# Antibody variants against a DUF559 domain-containing protein

The binder covers a patch of helices and an adjoining loop on a bacterial DUF559 domain-containing protein, a surface where arginines lie among hydrophobic side chains. All structures and binding outcomes here are computed predictions, not measurements.

Target sequence: MRDLHSRRLVPRARELRGAMTPAERRLWFDLLRSHPVRFRRQVPLLGFILDFYAPSARVCVEVDGASHDSPDAVAYDAERSRGLAGAGIRVLRVRNVEVMRNLPGVAALIESSLRE

Starting antibody Fv: VH: EVQLVQSGAEVKKPGSSVKVSCKASGGTFIWRDLSWVRQAPGQGLEWMGGIDPGDGETNYAQKFQGRVTITADESTSTAYMELSSLRSEDTAVYYCARLGFITEDQKFSWGQGTLVTVSS VL: NFMLTQPHSVSESPGKTVTISCTRSSGDIEDLYVYWYQQRPGSAPTTVIYRNTNRQSGVPDRFSGSIDSSSNSASLTISGLKTEDEADYYCQSFDHDLEAEVFGGGTKLTVL

This is the structural model for those sequences.
Amino acid sequence: MRDLHSRRLVPRARELRGAMTPAERRLWFDLLRSHPVRFRRQVPLLGFILDFYAPSARVCVEVDGASHDSPDAVAYDAERSRGLAGAGIRVLRVRNVEVMRNLPGVAALIESSLRE
Amino acid sequence: EVQLVQSGAEVKKPGSSVKVSCKASGGTFIWRDLSWVRQAPGQGLEWMGGIDPGDGETNYAQKFQGRVTITADESTSTAYMELSSLRSEDTAVYYCARLGFITEDQKFSWGQGTLVTVSS
Amino acid sequence: NFMLTQPHSVSESPGKTVTISCTRSSGDIEDLYVYWYQQRPGSAPTTVIYRNTNRQSGVPDRFSGSIDSSSNSASLTISGLKTEDEADYYCQSFDHDLEAEVFGGGTKLTVL
């Protein structure tokens, strides 16, 4: 599993790091960038771009905003979930409001996922 | 316990460059987000820039953009800050510091400081 | 982008309580983690408070940090002042838009 990183998406991932939302910026800069377990931002993998990914733990953390998903968005999320699970990657989804107003709670959830 | 140990004091002429080193020693060091902060005599702390050695990403304070270069060598656990086109107002103590690192077993670390004196 | 403003100096007698403020110029203080550093003369800074309210290991419990949304500020409070508390104190946070660390101007605490 050394080469799960998609080289084709690297230029796009670098562009997307500059376009993070306020919640994604808070999660990265206040919590994940200094975490003992190494996380990376906007990681191209398996044809998807992961918000935050720890290769050593095979854990992905994603910030979900409040949304009313279309059928296409629901189908895309389902395909993404299957692809990542098939590669042994756990996905922890955290809500935008929790990152902004309850970052200690988000940190506890991440620690719990890292211990599995 | 991990310590950040910096290179020794330097005396420089205007127009030259200085390169200060910061080595992590004394234990297992989780190499994340290293900043350089300076302090002119009688003045406050001023952030210059930082680096994540894992992916090489750097951020520089706008004031120093174009004059400062921060690098890291993960194999030696050493980071470097180079400041070019030195002026007398660059006379300061330069610190490396790990800001924002949080574990129950580790505290924030500051190097001991490196005095750089710029005089003709 | 924003600035963090501290009083230039504060003084108080031993045994009393002092509070050092750190005011955010724009945006909400609640959107930040604020850190506090102590710098004794001739020494490198050391961390006192991290993430608004948490004391660093080895820091006496008479040091505390707080956030006040109504004044848009963070505060470092030192109760039971001792002469050894005489130092410069800096608040610091991170500007998520500029991806840059921001320090307050520093406060000289004199214990008289």

Binder residues are labelled HC (heavy chain) or LC (light chain), and numbering runs sequentially along each chain, without an antibody numbering scheme. Each round mutates the baseline, the best design so far, and is compared with it.

## Round 1: HC F101S and LC F94W

HC F101S with LC F94W is expected to weaken binding sharply. In the baseline, HC F101 in CDR-H3 grazes target S34, while LC F94 in CDR-L3 rests against target F29 and R33. The variant cannot be placed reliably. Tryptophan may be too bulky here, but its effect cannot be separated from the serine's. Neither is kept.

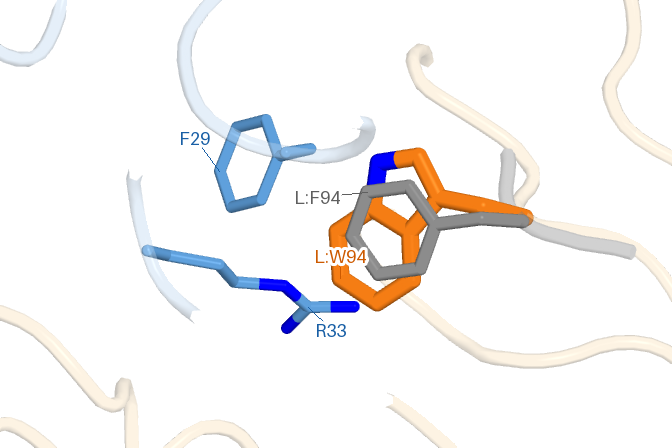
LC F94W is overlaid on the baseline pose near target F29 and R33, with the old side chain gray, the new one orange and target residues blue. Only one of the repeated predictions is pictured each time, with dashes for its possible hydrogen bonds; the description keeps to bonds found in a majority of the models.

## Round 2: HC D33Y

The call for HC D33Y is that predicted binding goes up. This CDR-H1 aspartate forms a salt bridge with target R33, whereas tyrosine hydrogen-bonds to that arginine and still lies against it. HC I102 also gains contact with target H35. An aromatic ring plausibly offers the arginine a broader surface while retaining a polar partner. The variant becomes the baseline.

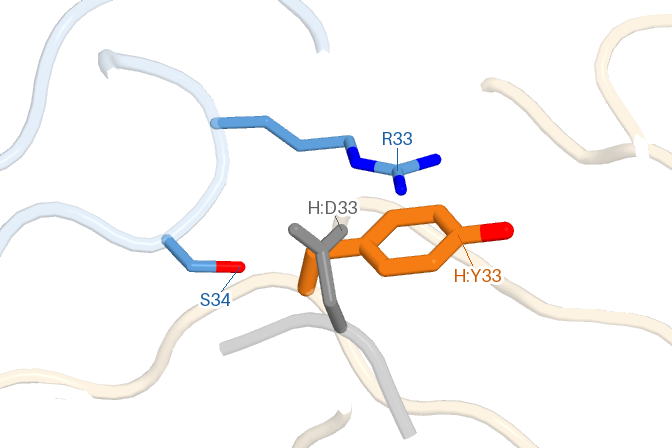
HC D33Y is shown with target R33 and S34.

## Round 3: HC I30D and LC Y33A

With HC I30D and LC Y33A, modelled recognition of the target is poorer. HC position 30 in CDR-H1 only brushes target P36 with either side chain. In CDR-L1, LC Y33 spans target D30 and L103, while alanine reaches only the aspartate. Losing the hydrophobic contact is a likely cause, though neither mutation is tested alone. The baseline stands.

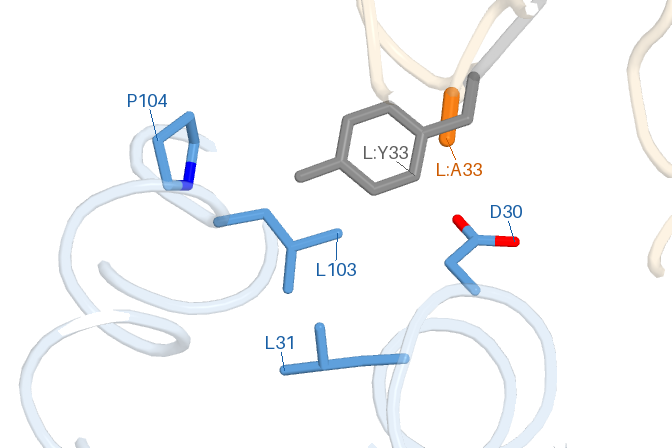
LC Y33A is shown with target D30, L31, L103 and P104.

## Round 4: HC R32Y

If we introduce HC R32Y, the prediction is looser binding. The CDR-H1 arginine lies along the target loop from S34 to R38, hydrogen-bonding to the backbone of H35 and P36. Tyrosine retains only the contact with target P36, suggesting that its rigid ring follows this loop poorly. New contacts from HC W31 to target R38 and LC D31 to target R26 apparently do not compensate, and the mutation is dropped.

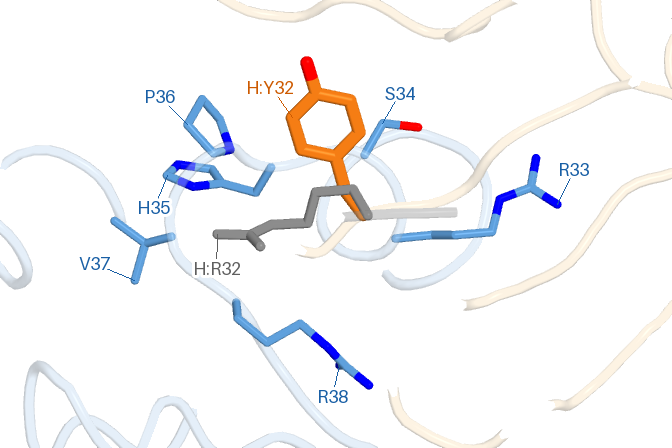
HC R32Y is shown beside target residues R33 through R38.

## Round 5: HC Y33E and LC R51F

For HC Y33E with LC R51F, the computed verdict is a large loss. Glutamate replaces the ring that engages target R33, and phenylalanine replaces a CDR-L2 arginine that skims target D30 and L31. No dependable pose emerges. Round 2 suggests that an acid suits HC position 33 less well than tyrosine, but either mutation could be responsible. Both are discarded.

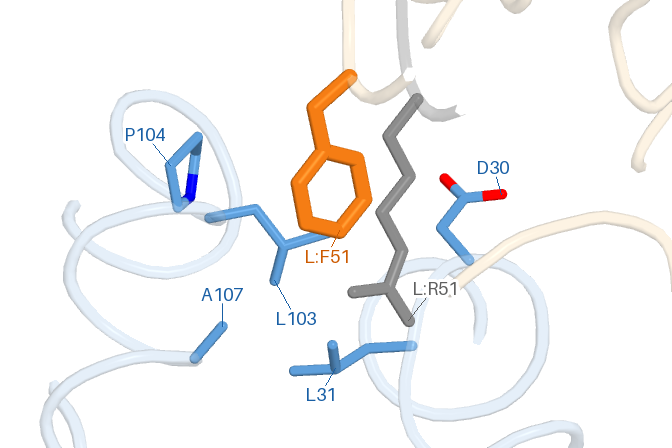
LC R51F is shown with target D30, L31, L103, P104 and A107.

## Round 6: HC R32S and LC F94I

Against the baseline, HC R32S with LC F94I is predicted to bind better. Serine gives up the arginine's hold on the target loop, and HC I102 loses target H35 and P36. Isoleucine sits against target F29, as phenylalanine does. These contacts do not explain the gain, although the smaller hydrophobe might fit CDR-L3 more comfortably. Both mutations enter the baseline.

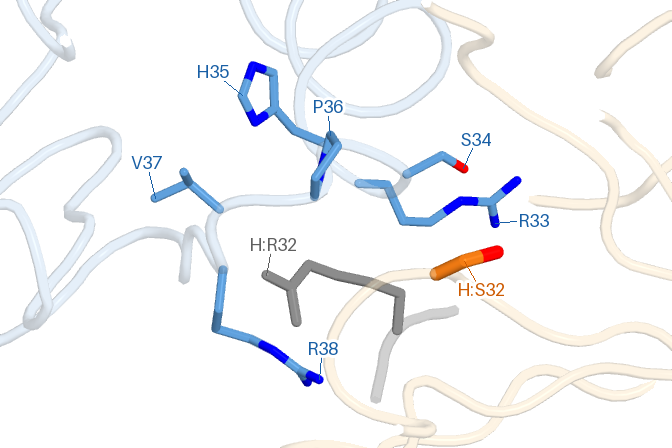
HC R32S is shown beside target residues R33 through R38.

## Round 7: HC Y33D and LC H96Y

HC Y33D with LC H96Y is expected to weaken binding. Aspartate still touches target R33. In CDR-L3, tyrosine reproduces the histidine's contacts with target R25, R26, F29 and D30, and LC D97 even gains a salt bridge to target R25. The contacts offer no clear explanation, but reversing the round 2 mutation probably contributes. The baseline is unchanged.

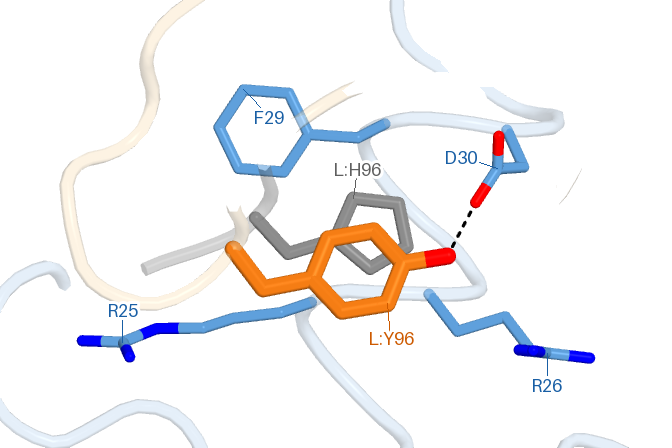
LC H96Y is shown with target R25, R26, F29 and D30.

## Round 8: HC Y33Q and LC H96D

In the variant carrying HC Y33Q and LC H96D, predicted recognition is far poorer. Its placement is too uncertain to assign contacts. Glutamine removes the ring beside target R33, while aspartate puts a negative charge where histidine hydrogen-bonds to target D30. Lost packing and repulsion between acids are both plausible causes. Neither mutation carries forward.

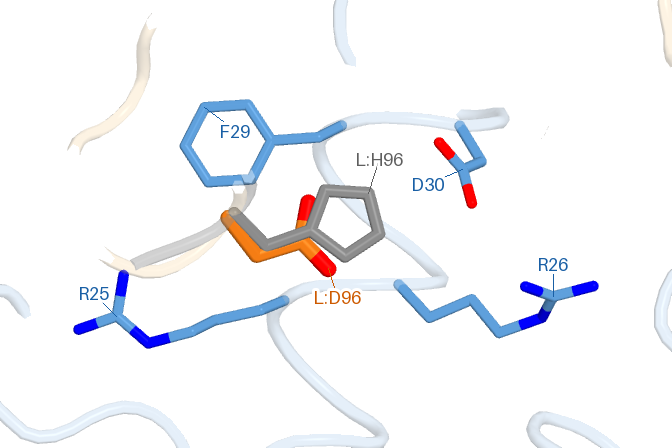
LC H96D is overlaid on the baseline pose near target R25, R26, F29 and D30.

## Round 9: HC F101M and HC Q106I

If we introduce HC F101M and HC Q106I, modelled binding holds about steady. Both sit in CDR-H3. Methionine loses the phenylalanine's contacts with target L31, S34 and H35, while isoleucine meets target P36 just as glutamine does. HC I102 regains target H35 and P36, which may offset the missing ring. The baseline stays.

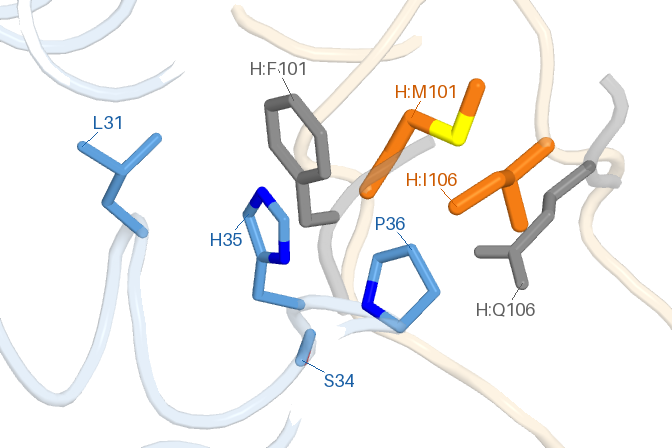
HC F101M and HC Q106I are shown with target L31, S34, H35 and P36.

## Round 10: LC L32W and LC E99D

The predicted verdict on LC L32W with LC E99D is a large loss. In the baseline, LC L32 in CDR-L1 hardly reaches target R26, while LC E99 in CDR-L3 pairs with target R25 and leans on F29. The variant has no trustworthy pose. Aspartate may be too short for the salt bridge, or tryptophan may crowd its neighbours. Both are dropped.

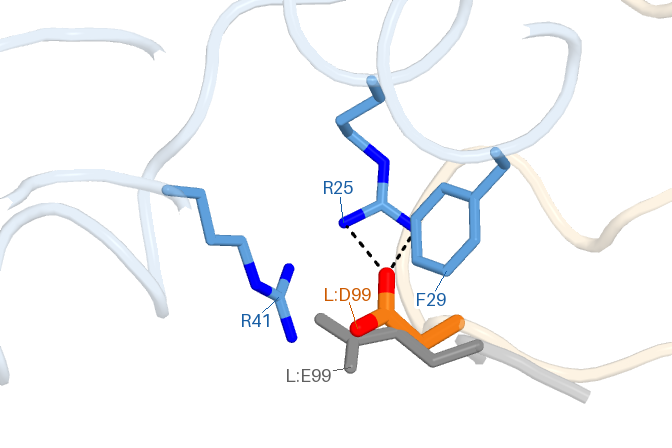
LC E99D is shown with target R25, F29 and R41.

## Round 11: HC W31N and LC E101A

Relative to the baseline, HC W31N with LC E101A gives worse computed binding. The CDR-H1 asparagine keeps the tryptophan's contact with target P36 and adds a hydrogen bond to its backbone. In CDR-L3, alanine loses the glutamate's salt bridge to target R33. That lost charge pair seems the likelier cause, though it is not isolated. Neither mutation is retained.

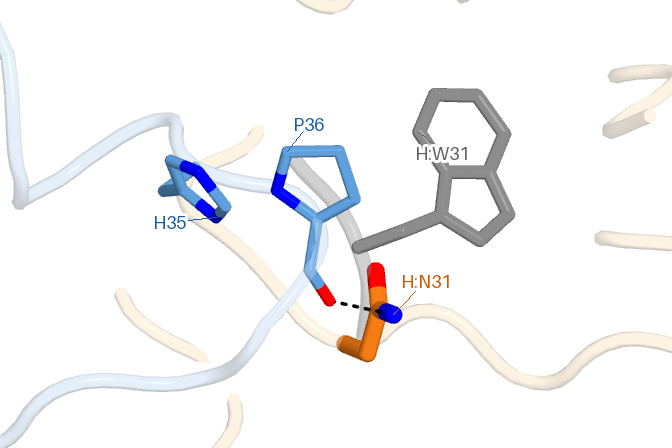
HC W31N is shown with target H35 and P36.

## Round 12: LC H96Q

LC H96Q is expected to weaken binding. Glutamine preserves the hydrogen bonds to target R25 and D30 and the packing against R25 and F29. At target R26, it exchanges packing for a hydrogen bond to the backbone. This suggests that histidine's flat ring supplies a fit that hydrogen bonding alone does not replace. Histidine stays.

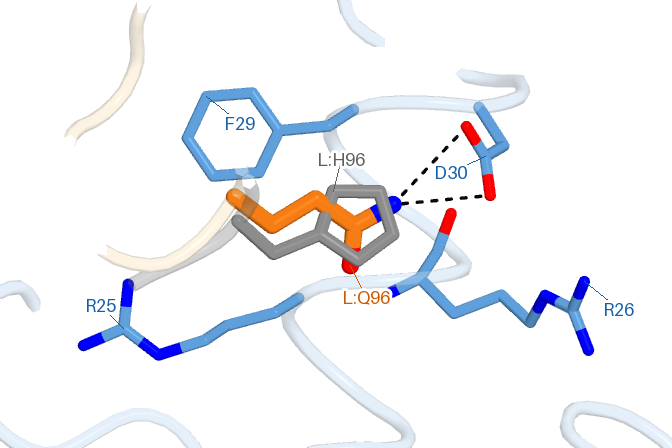
LC H96Q is shown with target R25, R26, F29 and D30.

## Round 13: HC S32R and LC D31L

For HC S32R with LC D31L, the call is that predicted binding rises. Where serine makes no lasting contact, the restored arginine hydrogen-bonds to the backbone of target R33 and H35. It also lies against target S34, H35 and R38, despite sharing R38's charge.

In CDR-L1, leucine keeps the backbone hydrogen bond to target R26 and adds packing against M100 and R101, while LC D28 and LC E30 gain salt bridges to target R101. The wider footprint plausibly helps, but neither mutation can take sole credit. Both join the baseline.

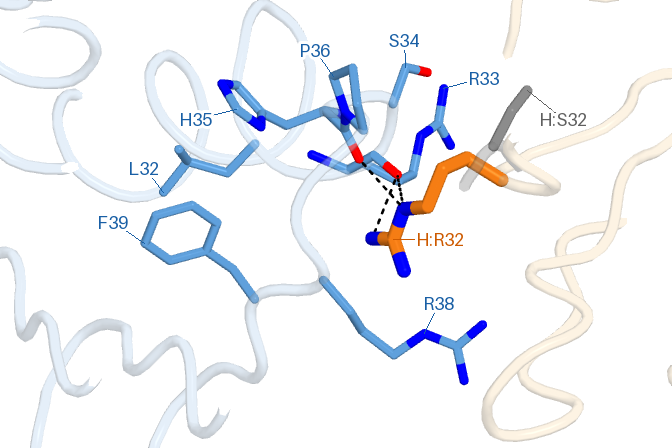
HC S32R is shown with target L32 through P36, R38 and F39.

## Round 14: LC Y33K and LC I94Y

With LC Y33K and LC I94Y, modelled recognition is much poorer. Lysine replaces the ring lying across target D30 and L103, and tyrosine replaces the compact hydrophobe against target F29. The pose is unresolved, but a charge beside leucine and extra bulk in CDR-L3 could each hurt. The baseline stands.

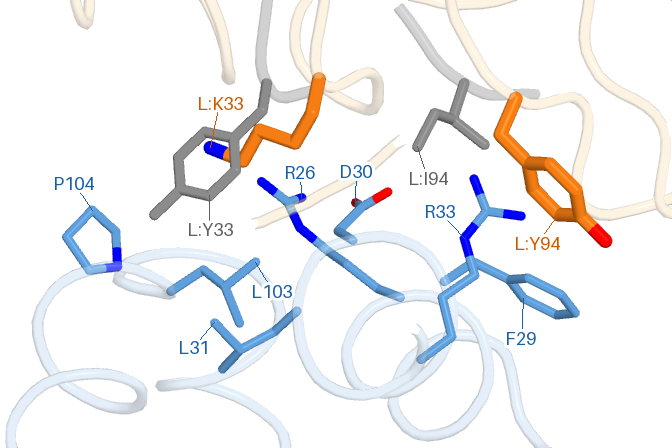
LC Y33K and LC I94Y are shown with target residues including F29, D30, R33 and L103.

## Round 15: LC L32Y and LC D97Q

If we introduce LC L32Y and LC D97Q, expected binding stays about level. Tyrosine brushes target R26, as leucine does, and also grazes D30. In CDR-L3, glutamine is as marginal to target R25 as aspartate. LC Y33 gains a backbone hydrogen bond to target D30 without evident benefit. Both mutated positions appear peripheral, and the baseline is kept.

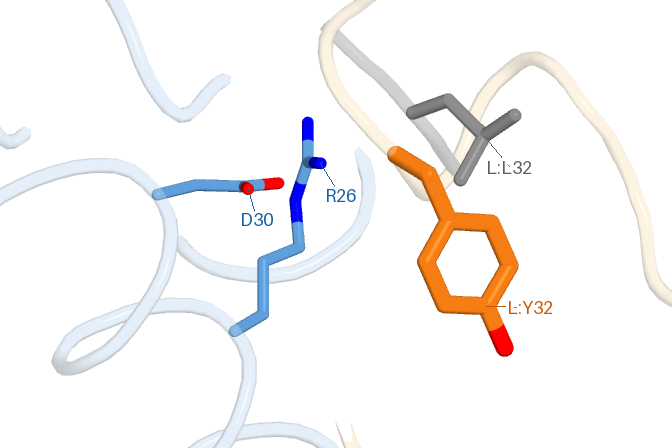
LC L32Y is shown with target R26 and D30.

## The best design

The round 13 variant ranks highest, with predicted binding far better than the start's, although its modelled interface is only moderately confident. It differs from the start by HC D33Y, LC D31L and LC F94I, since HC position 32 returns to arginine.

Final sequence: VH: EVQLVQSGAEVKKPGSSVKVSCKASGGTFIWRYLSWVRQAPGQGLEWMGGIDPGDGETNYAQKFQGRVTITADESTSTAYMELSSLRSEDTAVYYCARLGFITEDQKFSWGQGTLVTVSS VL: NFMLTQPHSVSESPGKTVTISCTRSSGDIELLYVYWYQQRPGSAPTTVIYRNTNRQSGVPDRFSGSIDSSSNSASLTISGLKTEDEADYYCQSIDHDLEAEVFGGGTKLTVL

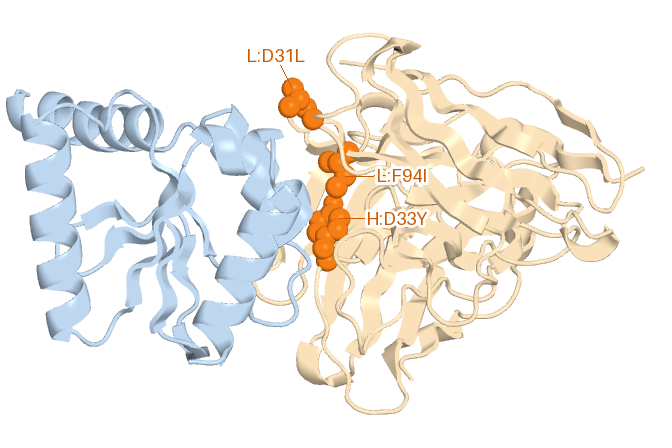
The final complex is shown with the target pale blue, the binder pale orange and side chains that differ from the start as orange spheres.

## What this target wants from a binder

At target R33, the predictions favor tyrosine over aspartate at HC position 33, the only gain traced to a single mutation. Along the target helix from R25 to D30, they favor LC H96 over glutamine, and the best design places a compact hydrophobe, LC I94, against target F29. LC Y33 supplies a ring across target D30 and L103, while LC L31 extends nonpolar contact to target M100.

The favored design also meets target arginines with acids: LC E99 for R25, LC E101 for R33, and LC D28 and LC E30 for R101. Beside the target loop, arginine and serine each appear at HC position 32 in an improved variant, whereas tyrosine weakens predicted binding.

The remaining cautions come from paired mutations and are less certain. The predictions favor avoiding tryptophan or tyrosine at LC position 94, alanine or lysine at LC position 33, an acid facing target D30 from LC position 96, and shortening LC E99 or LC E101.